# Minibinder design against a Pseudomonas HicB family antitoxin

The target was a type II toxin-antitoxin system HicB family antitoxin from Pseudomonas.

Target sequence: MNATLYLYPVLIHDDPDGLWLSCPDIPRTYGIGDDMVMALKSLHDGLETAFSFYVEEYVPIPTPSEPCVGQQTVCLSELSSIKVSTWNAFVASGLGRTELARQLGIATQAVDTLFDFLQDSHSPHLERAWAIVEASSSGNIE

Starting binder sequence: QEEEEEEEEKRFKKRIQKLKEYYLALYEYFASKGSKTMAIKVITEFQEALEILAIARIRRKKQ

Backbone model:
């Protein structure tokens, strides 16, 4: 089963003093490296770092703008894309961490691991969390 | 209780360490390229990131 992957538009800064990338949709993100391959890998790390702040502040993560024709993009990993989607649905659901934990049958601190962008781990509860938060937000269309 | 607080402290320290690693790499890169403006900017943003996490942690302890 293929997850929908997020593609964020990228700004390329090719100064005489170095190559670096930024993401207009997600402030305070940077990619660095001597070539585009390395800079894009670095930018992905920067995005995950920035996403962790949205989680800490309990706000939705901005989803990608439509890229201009020919614009460079960075593709989130499948895991990070699922985490972003689940987080945004969770915030929209209005449940709160304690109630999501209760419905999952796990400790509240285990809910925090679902949305930990700074660790490359896939919680076994992530997909069920998504199903719960989507169902809870279904009546909250407005 | 006491074990749950210790686990949260360990996660907080790991998060801080990951932030340090990310921003240190940025700083070293821009400094090595002579990009003083960007090197200062990333230090400032690292300080802001630490403040965000500290405020968030205080809020969680009060609740």
């Amino acid at each position: 089963m293929n997850a929908t992957l997020y593609l964020y538009p990228v700004l390329i800064h090719d100064d005489p003093d170095g190559l670096w990338l930024s993401c207009p949709d997600i402030p305070r993100t940077y990619g660095i490296g001597d070539d585009m391959v390395m800079a894009l890998k670095s930018l992905h790390d920067g995005l995950e770092t920035a996403f962790s702040f949205y989680v800490e502040e309990y706000v939705p993560i901005p989803t990608p703008s439509e890229p201009c024709v020919g614009q460079q993009t960075v593709c989130l990993s499948e895991l990070s894309s699922i985490k972003v989607s689940t987080w945004n649905a969770f915030v929209a659901s209005g449940l709160g961490r304690t109630e999501l934990a209760r419905q999952l049958g796990i400790a509240t601190q285990a809910v925090d691991t679902l949305f930990d962008f700074l660790q490359d781990s896939h919680s076994p509860h992530l997909e069920r969390a998504w199903a719960i938060v989507e169902a809870s937000s279904s009546g909250n269309i407005e | 209780q006491e074990e749950e607080e210790e686990e949260e402290e360990k996660r907080f320290k790991k998060r801080i360490q990951k932030l340090k690693e990310y921003y240190l790499a940025l700083y070293e890169y821009f400094a090595s390229k002579g990009s003083k403006t960007m090197a200062i900017k990333v230090i400032t943003e690292f300080q802001e990131a630490l403040e965000i996490l500290a405020i968030a942690r205080i809020r969680r302890k009060k609740q």

All structures and changes in binding described here were predicted by computation, and none was checked by measurement.

Round 1. K18M/Y29I, both in the binder's first helix, was predicted to impair binding severely. In the starting design, K18 lay against target L118 and hydrogen-bonded to its backbone, while Y29 covered target L19, I32 and G33 and bonded to the backbone of L19 and G33. Neither new side chain can form such bonds, which may have mattered, but the variant could not be placed reliably on the target. The starting design remained the parent sequence.

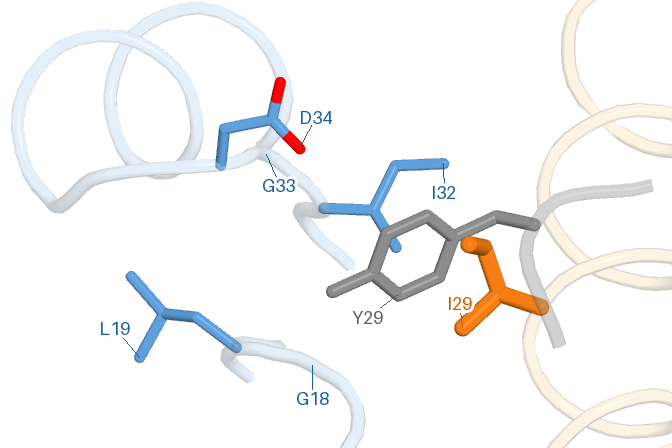
Y29I beside target L19, I32 and G33, with the old side chain in gray, the new one in orange and target residues in blue. The close-ups each come from a single predicted structure, whose polar contacts are dashed; the text goes by what most predictions agree on, which may be fewer bonds.

Round 2. With Y29K/F30Q/A49D/L53K, predicted binding was greatly reduced, and the swaps were dropped. Binder F30 had rested on target W20 and I32, beside Y29. In the second helix, A49 had touched target F53, and L53 had touched target E56. Putting polar or charged groups at all these sites probably removed useful nonpolar surface, although no dependable complex emerged to show which change mattered.

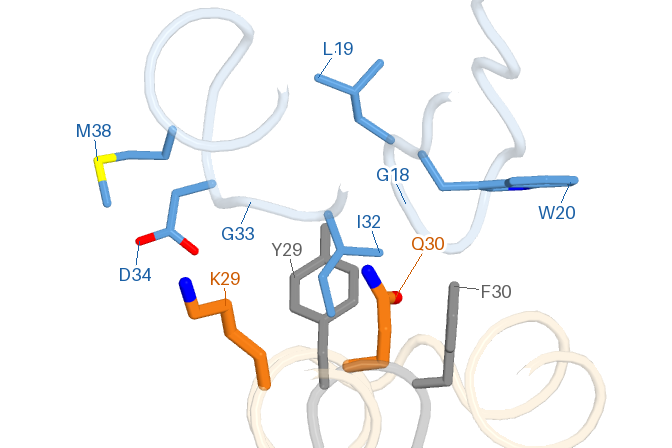
Y29K/F30Q near target L19, W20, I32 and G33.

Round 3. E7D/L19V/Y29L/K41L made the binder less likely to bind, by the model, and was not kept. L29 still reached target I32 but lacked the tyrosine's backbone hydrogen bonds and its contact with target L19 and G33. Binder V19 stayed against target F53, L41 settled against target Y30, and D7 lost a marginal contact with target Q109. Position 29 showed the clearest loss, but was not changed alone.

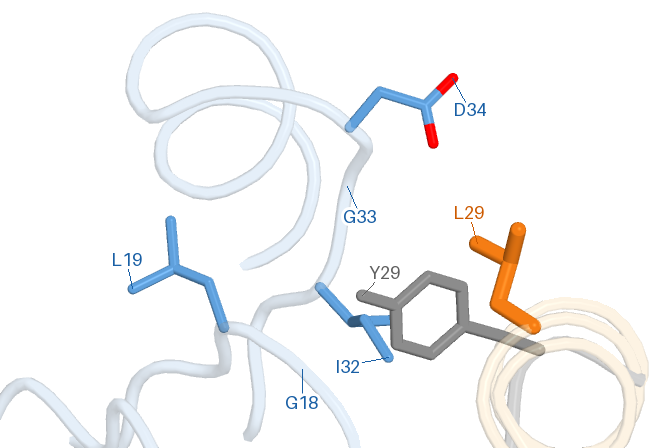
Y29L with target L19, I32 and G33.

Round 4. Predicted binding was essentially unchanged by E4L/R60K, so the parent sequence stayed. Binder L4 made fuller contact with target Q109 than the glutamate had. Near the end of the second helix, K60 kept the salt bridge to target D112 without the arginine's close approach to the like-charged target R97. Both changes looked chemically sensible, yet together they gave no clear benefit.

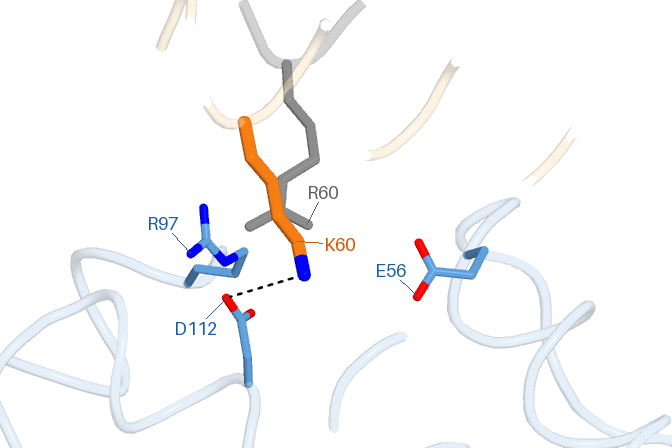
R60K among target E56, R97 and D112.

Round 5. E4Q/K18H/Y29L/K33H was predicted to impair binding and was set aside. L29 touched target W20 and I32, again without the backbone bonds. Binder H33 bonded to the backbone of target D17 but gave up the lysine's salt bridge to target D34. H18 traded a hydrogen bond to the target's L118 backbone for one to its T49, and Q4 only grazed the target. New links from binder R11 to target D116 and binder Q63 to target R97 apparently did not compensate.

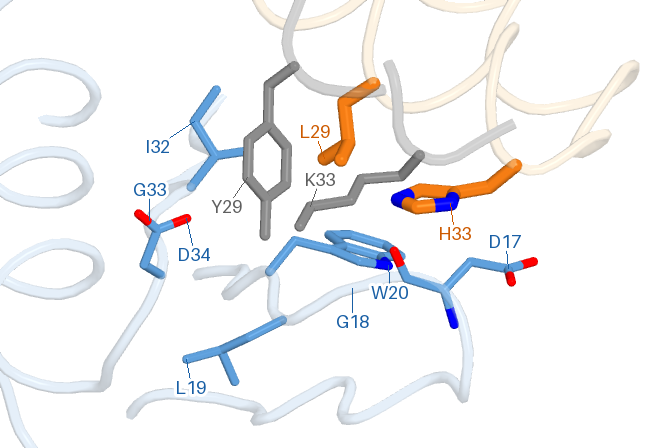
Y29L/K33H near target D17, W20, I32 and D34.

Round 6. E4K/Y22Q/A56Q/R60K left predicted binding about the same and was not carried forward. Binder Y22 had lain over target G46 and T49, with its hydroxyl reaching the backbone of target Y30. The smaller Q22 instead hydrogen-bonded to target D45 and T49. Binder Q56 leaned on target E56, K60 moved its salt bridge from target D112 to E56, and K4 had no lasting contact. The new interactions may have offset those lost.

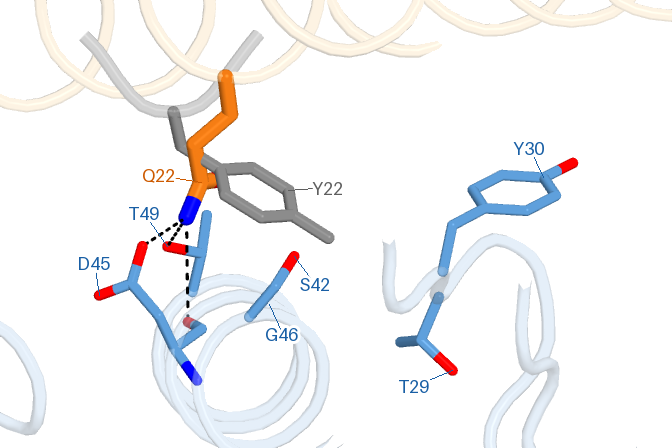
Y22Q with target Y30, D45, G46 and T49.

Round 7. Y23M/Y29I made binding much less likely, by the model, and the parent sequence was retained. Binder Y23 had only brushed target F53, whereas Y29 had been closely engaged. As in round 1, a variant with I29 could not be docked with confidence. Isoleucine branches close to the backbone and may fit this helical site poorly, though it had a companion swap both times.

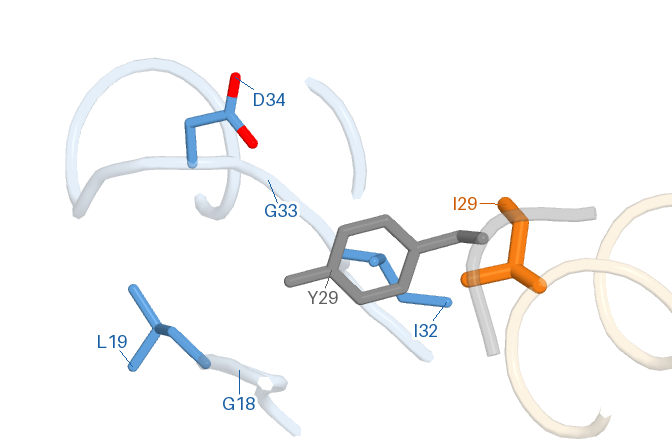
Y29I next to target L19, I32, G33 and D34.

Round 8. E8Y/K14R/Y29F/I52Q was predicted to improve binding and became the parent sequence. F29 lay against target W20 and I32, so the tyrosine's hydrogen bonds were evidently dispensable here. Binder R14 made firmer contact with target Q119 than the lysine had. Q52 kept the isoleucine's contact with target F53 and added a hydrogen bond to target E57, suiting a spot where nonpolar and acidic surface meet. Y8 had no stable partner. Binder R11 gained a salt bridge to target D116, while binder K33 lost its bridge to target D34. No single swap could be credited.

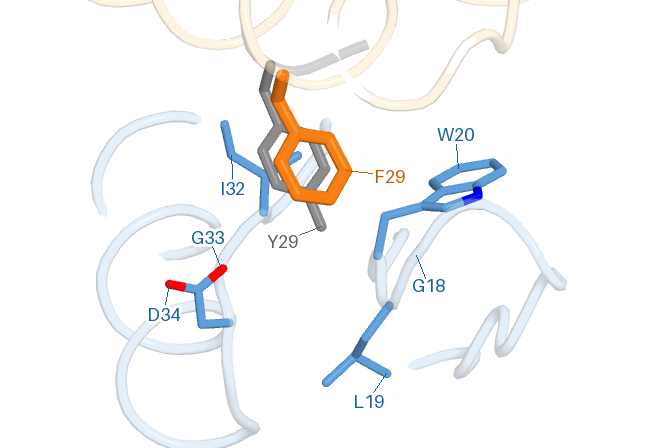
Y29F with target L19, W20, I32 and G33.

Round 9. Predicted binding was improved by E7F/F29E, and this variant took over as the parent sequence. Binder F7 rested on target Q109, where the glutamate had held no steady contact. Neighboring Y8 now also met Q109 and hydrogen-bonded to target D112. E29 kept contact with target I32 but left W20 and sat near the like-charged target D34, while binder Q52 lost its bond to target E57. A better seated start of the first helix may have outweighed these costs, since the contacts gave no reason to favor E29 itself.

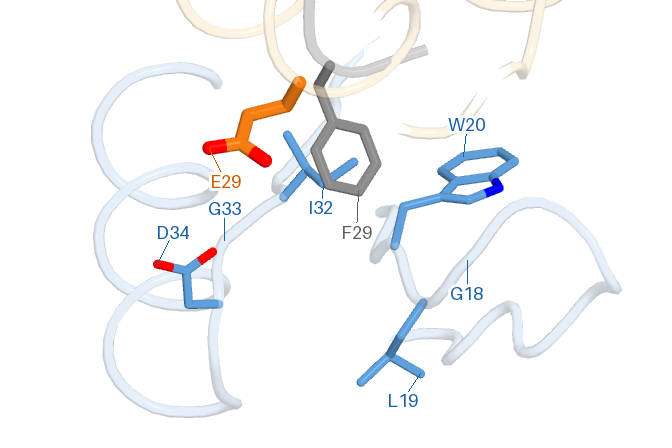
F29E near target W20, I32 and D34.

Round 10. S35N/A49L had no clear effect on predicted binding and was not adopted. In the loop between the binder's helices, N35 exchanged the serine's contact with target D17 for a hydrogen bond to target D15. L49 touched target F53 just as the alanine had, suggesting room for a larger nonpolar side chain but little need for one.

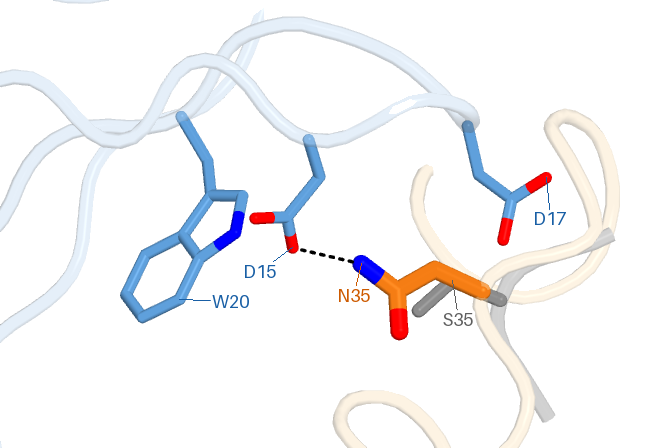
S35N beside target D15, D17 and W20.

Round 11. E4K/Y22Q was predicted to impair binding sharply, and no trustworthy complex was obtained. Binder E4 had only skimmed target Q109, but Y22 had covered target D45, G46 and T49 and bonded to the target's Y30 backbone, making it the likelier loss. Both swaps had been tolerated in round 6, with a different parent and additional changes, so their cost appeared to depend on context. They were discarded.

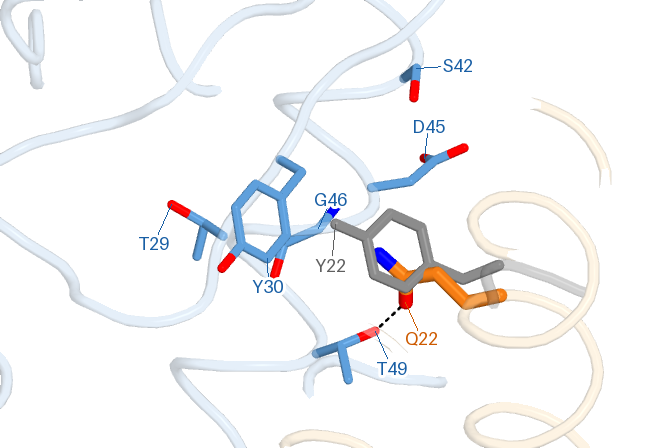
Y22Q near target Y30, D45, G46 and T49.

Round 12. Y8S/G34H greatly reduced predicted binding and was rejected. Binder S8 lost the tyrosine's hold on target Q109 and D112. In the binder's loop, H34 reached target G18 and W20 and hydrogen-bonded to target D15, where the glycine had just grazed target D17. Binder R14 also lost its close fit against target Q119. Removing the ring at position 8 or losing glycine's flexibility in the turn could each have contributed.

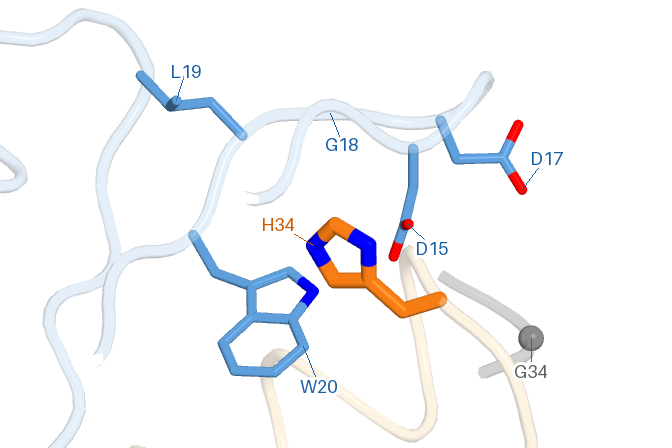
G34H with target D15, G18 and W20, with the old binder overlaid on the new pose.

Round 13. The Y22H/K33R variant was less likely to bind, by the model, and the parent sequence stood. The shorter H22 kept only target T49, losing target D45, G46 and the bond to the Y30 backbone. Binder R33 did more than the loosely engaged lysine, lying along target D17, G18 and I32 and bonding to the backbone of target L19 and G33. The contacts therefore pointed toward position 22 as the source of the decline.

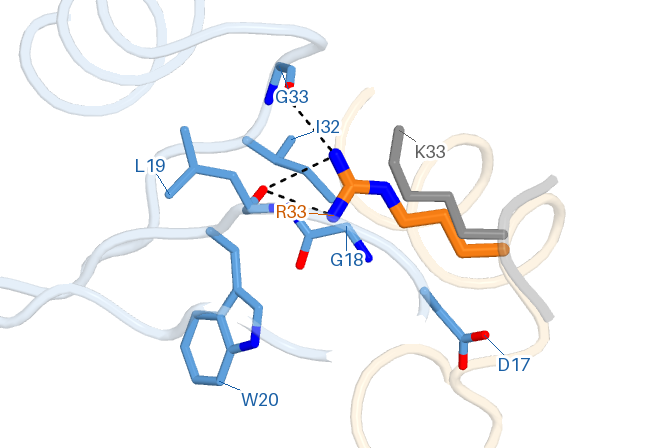
Y22H/K33R at the site of K33R, showing target D17, G18, L19, I32 and G33.

Round 14. L26M/K33R/E45L/R59K left predicted binding roughly unchanged and was not kept. R33 repeated its contacts from round 13, and binder M26 added target I32 to the leucine's contact with target Y30. L45 still touched target R28 and Y30 but could form neither the glutamate's salt bridge to the former nor its hydrogen bond to the latter. K59 lost the arginine's salt bridge to target E57. Gains and losses may have cancelled.

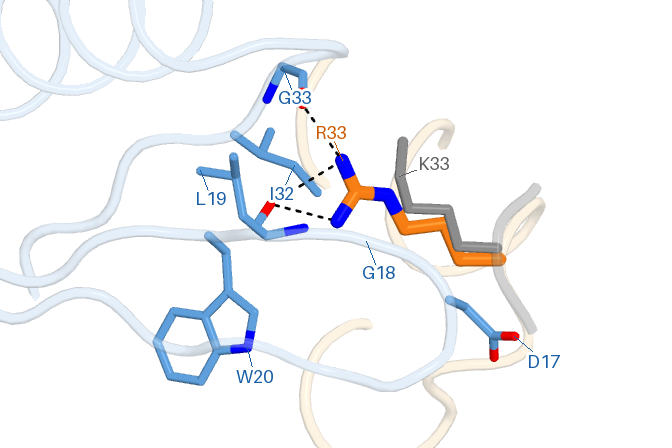
K33R with target D17, G18, L19, I32 and G33.

Round 15. With R14A/L53N, predicted binding fell steeply, and the swaps were abandoned. In the parent sequence, binder R14 formed a salt bridge with target D116 and hydrogen bonds to target Q119 and the L118 backbone. Alanine reached none of these. Binder N53 lost the leucine's contact with target F53, as did the unchanged Q52 beside it. Either the polar network or the nonpolar cover could have been the more important loss.

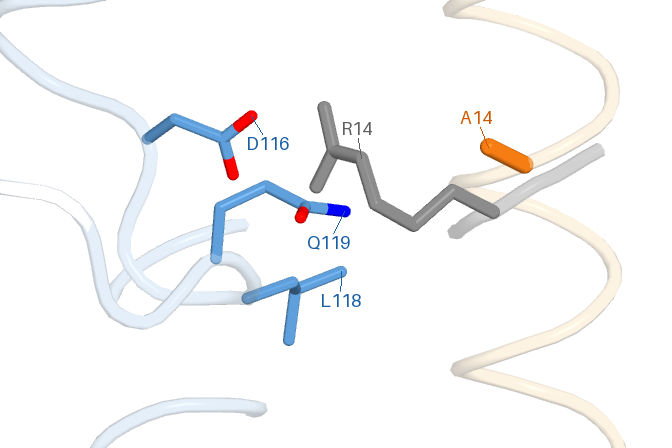
R14A facing target D116, L118 and Q119.

Round 16. Y8W/E29F/K33Y/R59K was predicted to impair binding strongly and was not adopted. Binder W8 lay against target Q109 and D112 without the tyrosine's hydrogen bond, and K59 again lacked the bridge to target E57. F29 met target G18, W20 and I32, and Y33 touched target D17, while binder F30 lost target I32. The neighboring rings may have crowded one another, but F29 had been part of the gain in round 8, and the contacts did not fully explain so large a drop.

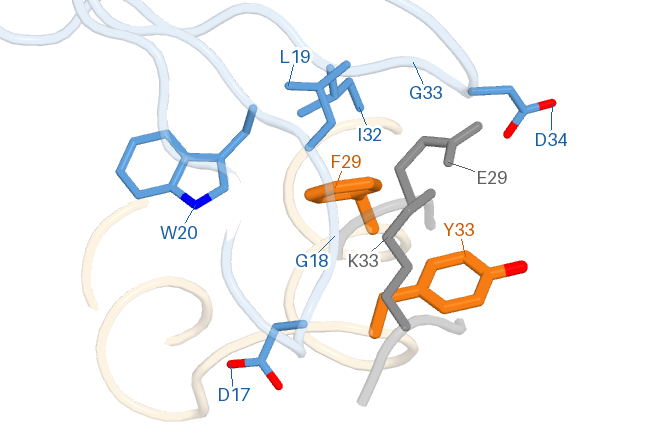
E29F/K33Y near target D17, G18, W20 and I32.

The best design overall came from round 9 and carried E7F/E8Y/K14R/Y29E/I52Q relative to the start. It had a confidently modelled interface and was predicted to bind far better than the starting design.

Final binder sequence: QEEEEEFYEKRFKRRIQKLKEYYLALYEEFASKGSKTMAIKVITEFQEALEQLAIARIRRKKQ

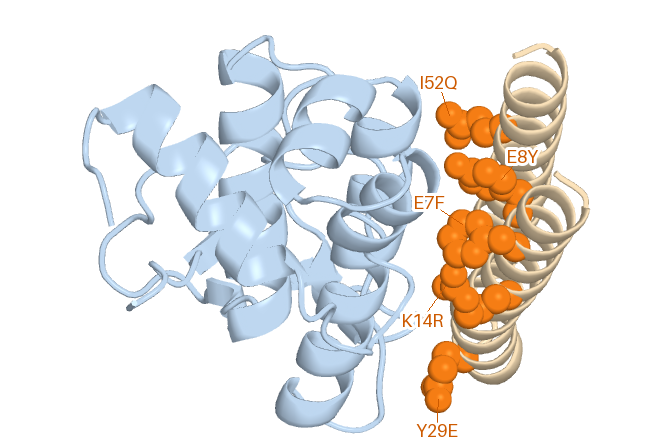
The whole final complex, with the target in pale blue, the binder in pale orange and side chains that differ from the start as orange spheres.

For this target, the predictions favor a first helix with aromatic residues at binder positions 7 and 8 against target Q109, including a tyrosine at 8 that can bond to target D112. They favor arginines at binder 11 and 14 for target D116 and the loop through Q119, and positive side chains at 15 and 18 for target E56 and D120. Further along, the preferred model has tyrosine at binder 22 over target G46 and T49, and nonpolar residues at 26, 30 and 38 covering target Y30, W20 and I32.

Around target F53, the predictions favor nonpolar residues at binder 19, 49 and 53, with glutamine accepted at 52. Glutamates at binder 45 and 48 complement target R28, and arginine at 59 complements target E57. Binder position 29 accommodated tyrosine, phenylalanine or glutamate depending on context, whereas every variant with isoleucine, leucine or lysine there had reduced predicted binding.

The predictions also argue against shrinking binder residues 8, 14 or 22, or making the nonpolar faces polar, and extra contacts from the binder's loop brought no predicted gain. Because every round combined swaps, these preferences are inferences about individual positions.